A glutamate on one of the target's helices sits at the heart of this site, with the nanobody's CDR2 loop gathered around it and offering hydrogen bonds from its backbone. The target is a CARD domain-containing protein from Percomorphaceae, possibly just one domain of it. Every structure and binding change here is computed, and none is measured in the lab.

Target sequence: MEEKKLFSVRKEFINRVSTSVLKDLLDVLLQERVINSGEMEDIQAMPRTEKASALIDMVLRKGQLACKILIDAFCKQDPFLSEWLQLKTQR

Starting nanobody: DVQLVESGGGLVQPGGSLRLSCAASGFTFSRYAMGWFRQAPGKEREFIGAILAFNRWTYYAISERGRFTISRDNSKNTLYLQMNSLRPEDTAVYYCAADENPLNLENNSSGIDYWGQGTLVTVSS

The two are predicted to dock like this:
Amino acid sequence: MEEKKLFSVRKEFINRVSTSVLKDLLDVLLQERVINSGEMEDIQAMPRTEKASALIDMVLRKGQLACKILIDAFCKQDPFLSEWLQLKTQR
Amino acid sequence: DVQLVESGGGLVQPGGSLRLSCAASGFTFSRYAMGWFRQAPGKEREFIGAILAFNRWTYYAISERGRFTISRDNSKNTLYLQMNSLRPEDTAVYYCAADENPLNLENNSSGIDYWGQGTLVTVSS
């Protein structure tokens, strides 16, 4: 399911995602109301090295739809890395 | 005076197709995540899937092997469910729903902002 798919790439997401992609992902999740402003502020207050793990772990706790939204946003924002990780959603 | 009005239900033979529509009024449609639910006789209401307000990405809670497609047209304030390769077990009343938080559609159906009245789909020989 979406949670297992996201978890399978957790290590590589944390190690490889750029700061600019992380910011774009947070903006999408806030706009779509997957996260609220408090959650956004909590992550943005963290050291840069902890933001990726905090984001992915928070989304993993929110259920299948939240995981699907993060996967789709990531595929849009970093198509090369997401393709390399085999995350692309079939159309 | 919010309204969600489903249409397009009816009797269809197995293997057939139907497109359901959900016409929305009384709220800013483009700001709401939208979902489809169904309730078969004697069963609890089941979440089918959702489509996001801004990015229009879709999520399907049940795997129908690509038989169902959710879409929306914000210019017509209308949500759609395309159902292909229909089976008798798809017989149910189909409901649309709207919520500003898409996670409520999946996880908190009692807290969903707006519900439609439902449209009956019967799949039978």

Numbering runs sequentially along each chain and follows no antibody scheme. The glutamate is target E32, which meets binder L52, A53, F54 and N55. Binder W57 and Y59 lie along the target's helical stretch from Q64 to K76. In CDR3, P102, L103 and E106 converge on target L65, while E100 forms a salt bridge with target R33. Each variant is made from, and compared with, the best design so far, called the incumbent.

## Variant 1: F54W and L103I

With F54W and L103I together, predicted binding is reduced. The tryptophan keeps the contacts with target Q31 and E32 and adds a hydrogen bond to the Q31 backbone. Binder L103 rests against target V34, K62, L65 and A66, whereas isoleucine, which branches closer to the backbone, reaches only K62 and A66. That lost packing may be the cost, though either edit could be responsible.

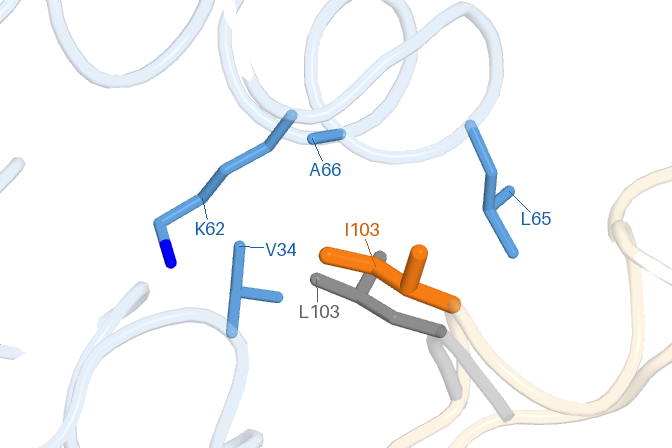
L103I, with the old side chain in gray, the new one in orange, and target V34, K62, L65 and A66 in blue. Each close-up shows one of several predicted models, with close polar atoms joined by dashes; the text goes by what most predictions agree on, which may be fewer bonds.

## Variant 2: L103M

L103M alone scores far below the incumbent. Leucine's contacts around target L65 and A66 give way to a complex that cannot be modelled with confidence. Methionine is also hydrophobic, but longer and more flexible, which suggests that this patch is selective about shape.

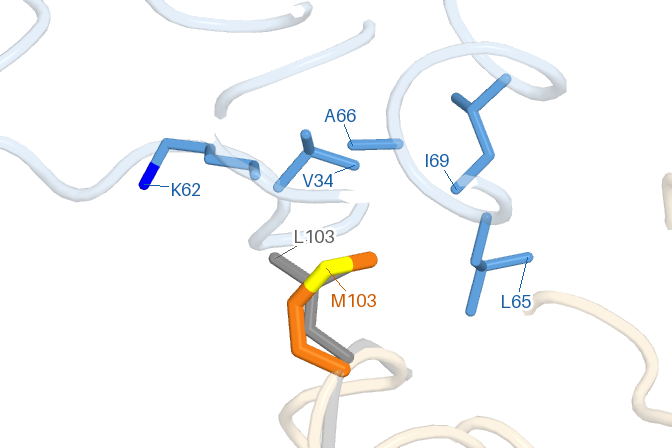
L103M beside target V34, K62, L65, A66 and I69.

## Variant 3: N107D

N107D, in CDR3, leaves predicted binding essentially unchanged, and the edit is not kept. The asparagine only grazes target K62. An aspartate could in principle pair with that lysine, but it makes no lasting contact, and binder W57, Y59 and L103 each lose some packing.

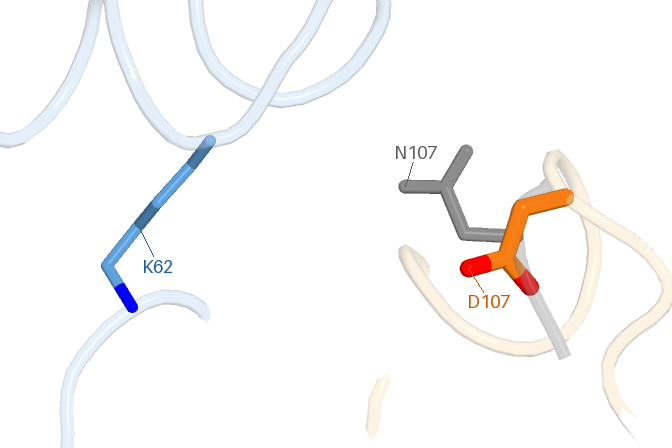
N107D near target K62.

## Variant 4: F54L

F54L is predicted to impair binding severely. The phenylalanine lies against target Q31 and E32, and with leucine in its place the nanobody has no reliable placement. A flat ring may cover these side chains better than a smaller, branched group can.

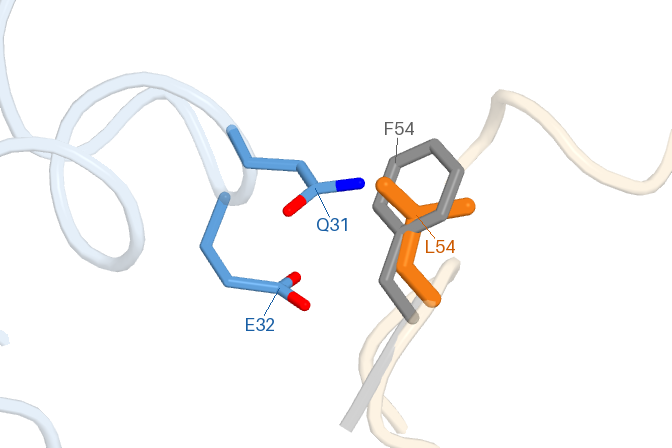
F54L with target Q31 and E32.

## Variant 5: N55V and L103D

Pairing N55V with L103D has a strongly negative predicted effect. Valine cannot make the side-chain hydrogen bond that binder N55 gives target E32, and aspartate brings a charge to the largely hydrophobic patch around target L65. Burying that charge is a plausible problem, but there is no dependable structure to inspect and the edits are not separated.

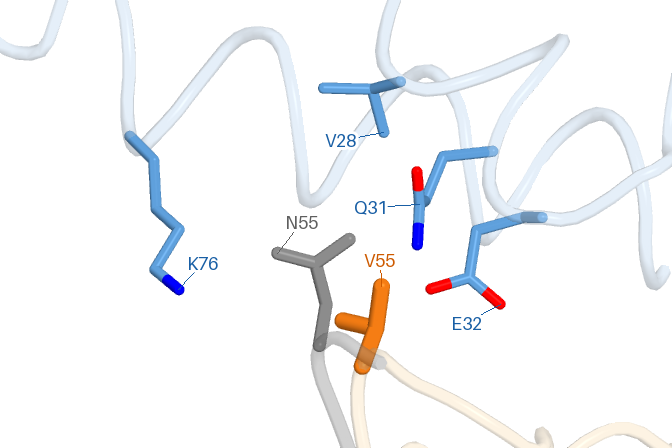
N55V among target V28, Q31, E32 and K76.

## Variant 6: R56G and I112V

With R56G in CDR2 and I112V in CDR3, predicted binding is improved, and this variant becomes the incumbent. Neither position is in steady contact with the target before or after, so the contacts do not explain the gain. Glycine might ease the turn between binder N55 and W57, but the benefit could also come from the valine.

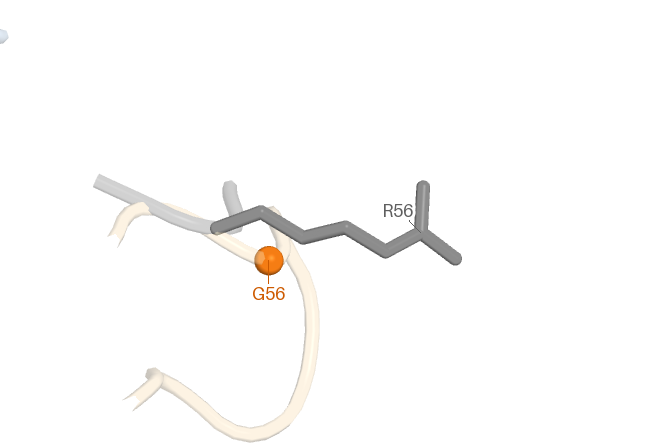
R56G, with no target residue near enough to be drawn.

## Variant 7: N55A

Predicted affinity increases with N55A, which is carried forward. The asparagine leans on target E32 and hydrogen-bonds to it through both side chain and backbone. Alanine keeps only the backbone bond. The side-chain bond thus appears dispensable, perhaps because it does not repay the cost of stripping water from a polar group.

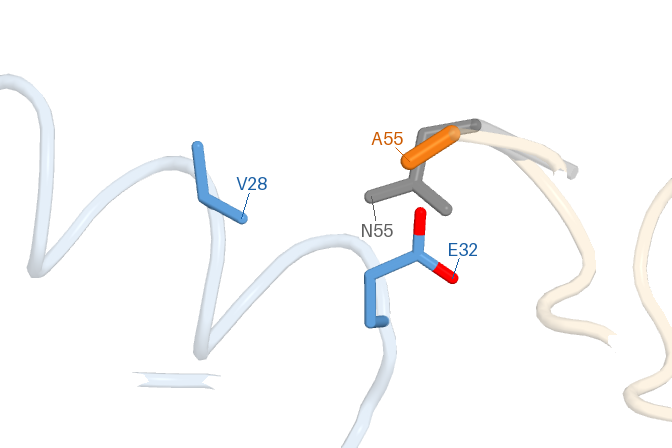
N55A next to target V28 and E32.

## Variant 8: N107Q

N107Q scores above the incumbent and joins the retained edits. Where asparagine only brushes target K62, glutamine forms a hydrogen bond to its backbone. The amide is the same, on a side chain one carbon longer, so reach is the likely explanation. That would also fit the lack of benefit from the short aspartate.

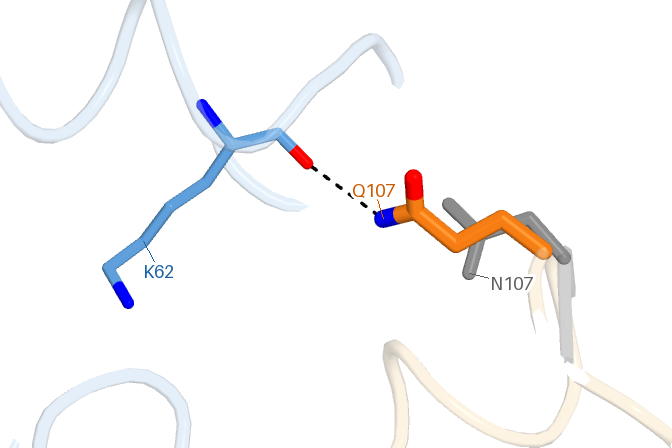
N107Q alongside target K62.

## Variant 9: F54Q and L103W

Combining F54Q with L103W sharply reduces predicted binding. One edit removes the ring lying on target Q31 and E32, and the other puts a much bulkier group where leucine meets target K62, L65 and A66. No convincing arrangement of the complex emerges, and either change could account for that.

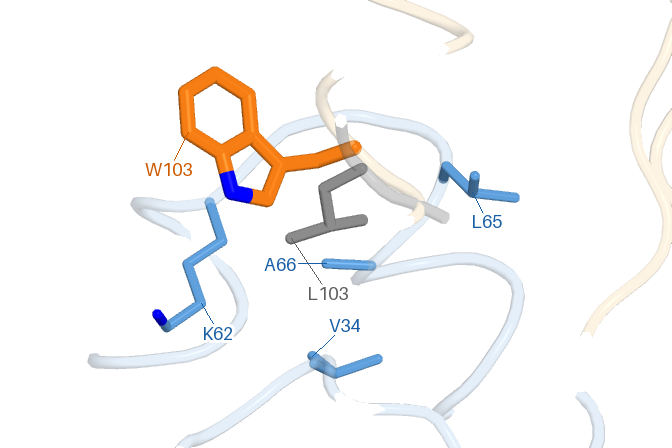
L103W with target V34, K62, L65 and A66.

## Variant 10: L52R

For L52R, the predicted effect is large and negative. Binder L52 spans target E32 and I69, linking the glutamate to the hydrophobic surface beside it. The arginine variant cannot be placed reliably, probably because a long, charged side chain fits poorly against I69, even with an acidic partner close by.

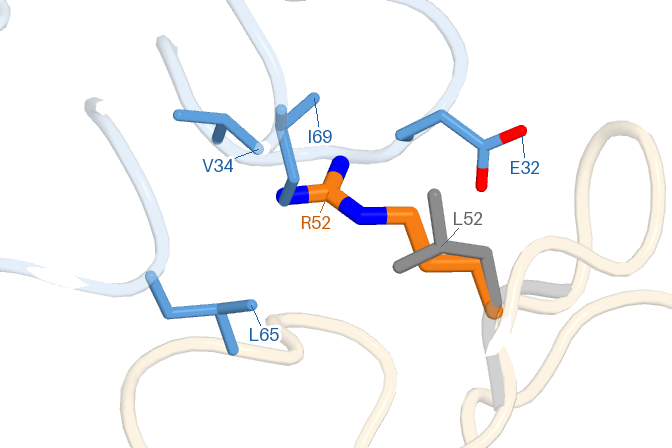
L52R overlaid on the incumbent's pose, with target E32, V34, L65 and I69.

## Variant 11: F54R and Q107R

The variant carrying F54R and Q107R scores far below the incumbent. Binder R54 gains a hydrogen bond to the backbone of target Q31 but stops packing against E32. Binder R107 keeps the bond to the target K62 backbone and adds packing there. Lost cover over E32, or a positive charge beside K62, may outweigh the new contacts, but the pair cannot show which.

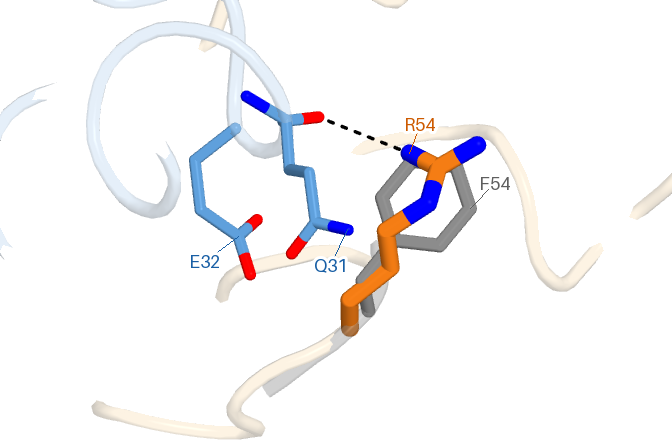
F54R beside target Q31 and E32.

## Variant 12: L103Y

Predicted affinity decreases steeply with L103Y. Leucine nestles against target K62, L65 and A66, while tyrosine leaves the binding geometry uncertain. Taken with the methionine result, this suggests a space suited to leucine's size and branching, with little room for a ring.

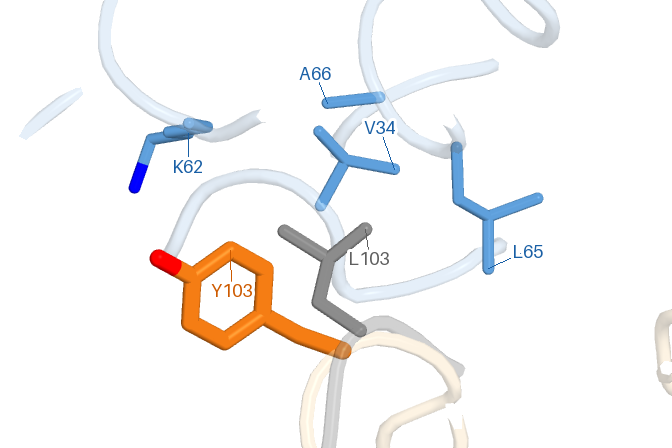
L103Y among target V34, K62, L65 and A66.

## Variant 13: Y59K

Y59K is predicted to impair binding greatly. In the incumbent, this CDR2 tyrosine lies across target L65, K68, I69 and D72 and hydrogen-bonds to D72. Lysine could in theory pair with that aspartate, yet it yields no trustworthy complex. The ring's broad contact with the helix is probably what it fails to replace.

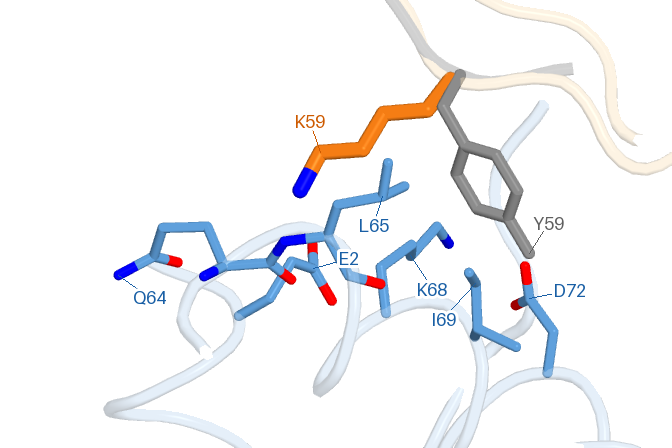
Y59K superimposed on the incumbent's pose, near target L65, K68, I69 and D72.

## Variant 14: P102N

With P102N, predicted binding is greatly reduced. The proline makes only glancing contact with target E32, V34, L65 and I69, but with asparagine the nanobody's position becomes uncertain. Proline restricts the backbone, so its main role may be to shape CDR3 and present the neighbouring L103.

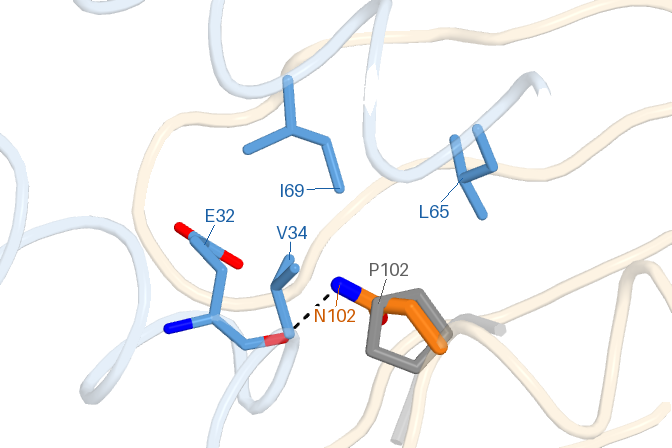
P102N with target E32, V34, L65 and I69.

## Variant 15: Y59R

Y59R has a strongly negative predicted effect. Arginine offers a flat end group and hydrogen-bond donors, but no well-defined interface takes the place of tyrosine's contacts from target L65 to D72. As with lysine, a charge complementary to D72 seems a poor substitute for the aromatic ring.

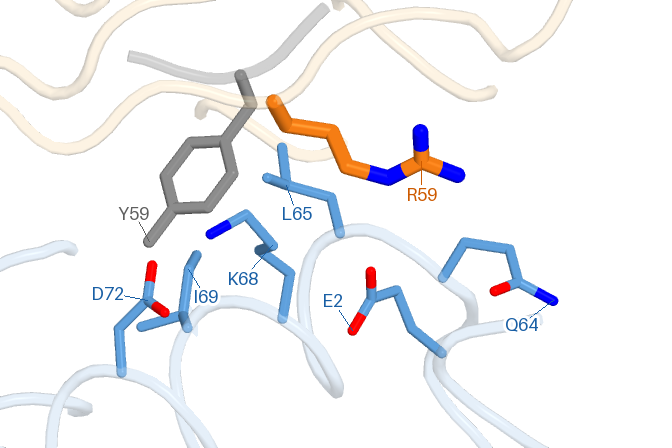
Y59R near target L65, K68, I69 and D72.

## Variant 16: F54G and Y59G

Together, F54G and Y59G score far below the incumbent. With both rings gone, binder G54 just skims target E32 and G59 hardly reaches target K68. The nanobody shifts, and its A53 and A55 lose their backbone bonds to E32. New hydrogen bonds, from binder G56 to target K76 and binder W57 to E32, do not compensate. One or both rings likely hold CDR2 in register.

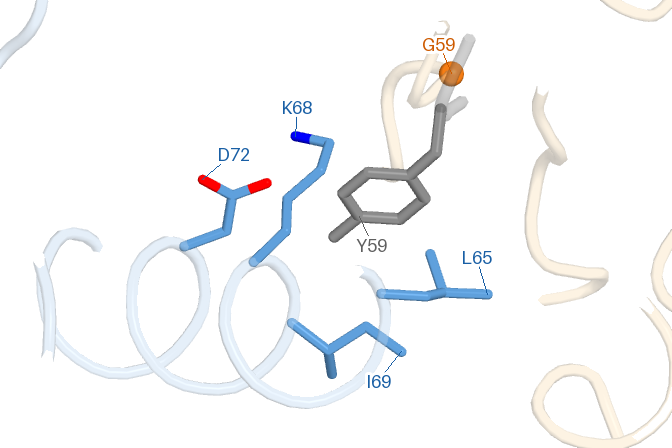
Y59G facing target L65, K68, I69 and D72.

## Variant 17: R31K and E106K

Predicted affinity decreases when R31K in CDR1 is combined with E106K in CDR3. Binder R31 sits near the like-charged target R33, an encounter that lysine avoids. At position 106, lysine still rests on target L65 but loses glutamate's hydrogen bond to that residue's backbone. This loss may outweigh any relief from repulsion, although neither edit is tested alone.

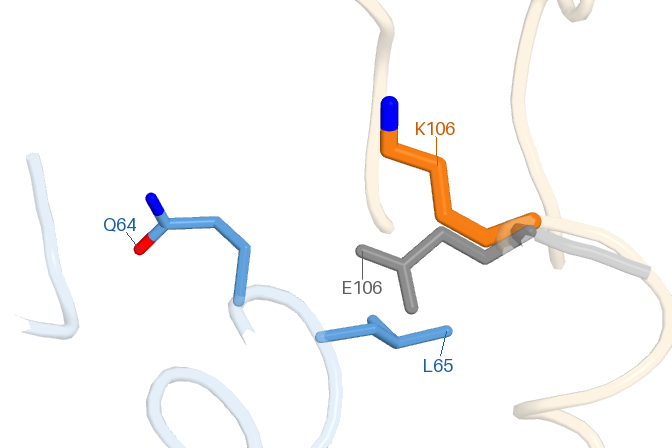
E106K beside target Q64 and L65.

## Variant 18: F54L on the current incumbent

F54L, now made alongside the retained edits, again reduces predicted binding, though less drastically. This time the complex is well defined. Leucine keeps the packing against target Q31 and E32 and the backbone bond to E32, while binder W57 and Y59 gain contacts. The contacts alone do not explain the drop, but leucine may cover the same partners less fully.

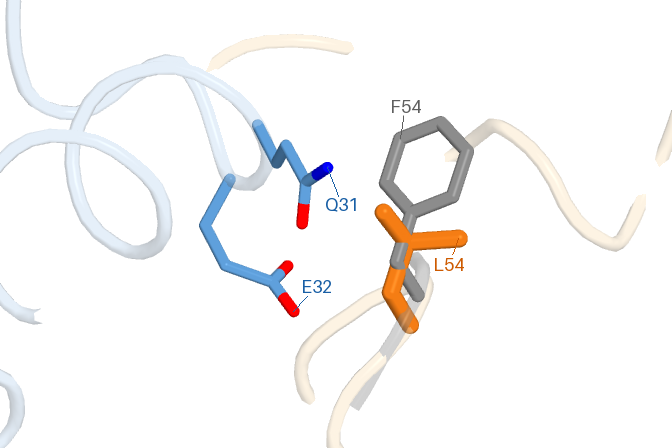
F54L next to target Q31 and E32.

## Variant 19: F54K

F54K is predicted to impair binding heavily. Lysine preserves the contacts with target Q31 and E32 but forms no salt bridge to the glutamate, and elsewhere binder N101 loses its packing on target R33. These changes look small for so large an effect, which again hints that the phenyl ring itself matters.

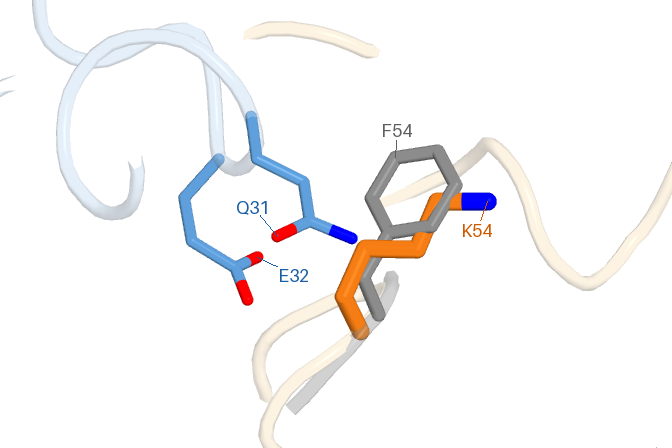
F54K alongside target Q31 and E32.

## The final design and what the target wants

The best design is variant 8, which carries N55A, R56G, N107Q and I112V. It scores far above the starting nanobody, and its interface is predicted with confidence.

Final nanobody: DVQLVESGGGLVQPGGSLRLSCAASGFTFSRYAMGWFRQAPGKEREFIGAILAFAGWTYYAISERGRFTISRDNSKNTLYLQMNSLRPEDTAVYYCAADENPLNLEQNSSGVDYWGQGTLVTVSS

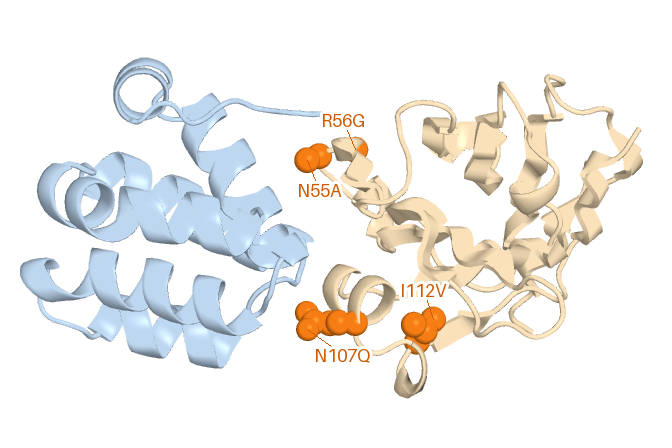
The whole final complex, with the target in pale blue, the binder in pale orange, and the side chains that differ from the start as orange spheres.

The predictions favor a CDR2 that holds target E32 through the backbone of binder residues 53 to 55, with leucine at 52, phenylalanine at 54 and a small alanine at 55. Along the target helix, they favor tyrosine at binder position 59, which both packs and hydrogen-bonds to target D72. Binder W57 adds packing nearby and E100 pairs with target R33, though neither is varied.

In CDR3, the preferred residues are proline at 102, leucine at 103 against target K62, L65 and A66, and a glutamine at 107 long enough to reach the K62 backbone. Binder E106 seems worth keeping, as do G56 and V112, although the evidence for these comes only from paired edits.

The predictions argue against positive side chains at binder positions 52, 54 and 59, however inviting the nearby acidic residues look, and against even mild hydrophobic swaps at 54 and 103. This target appears to reward a closely fitted core, with the predicted gains coming from modest edits around it.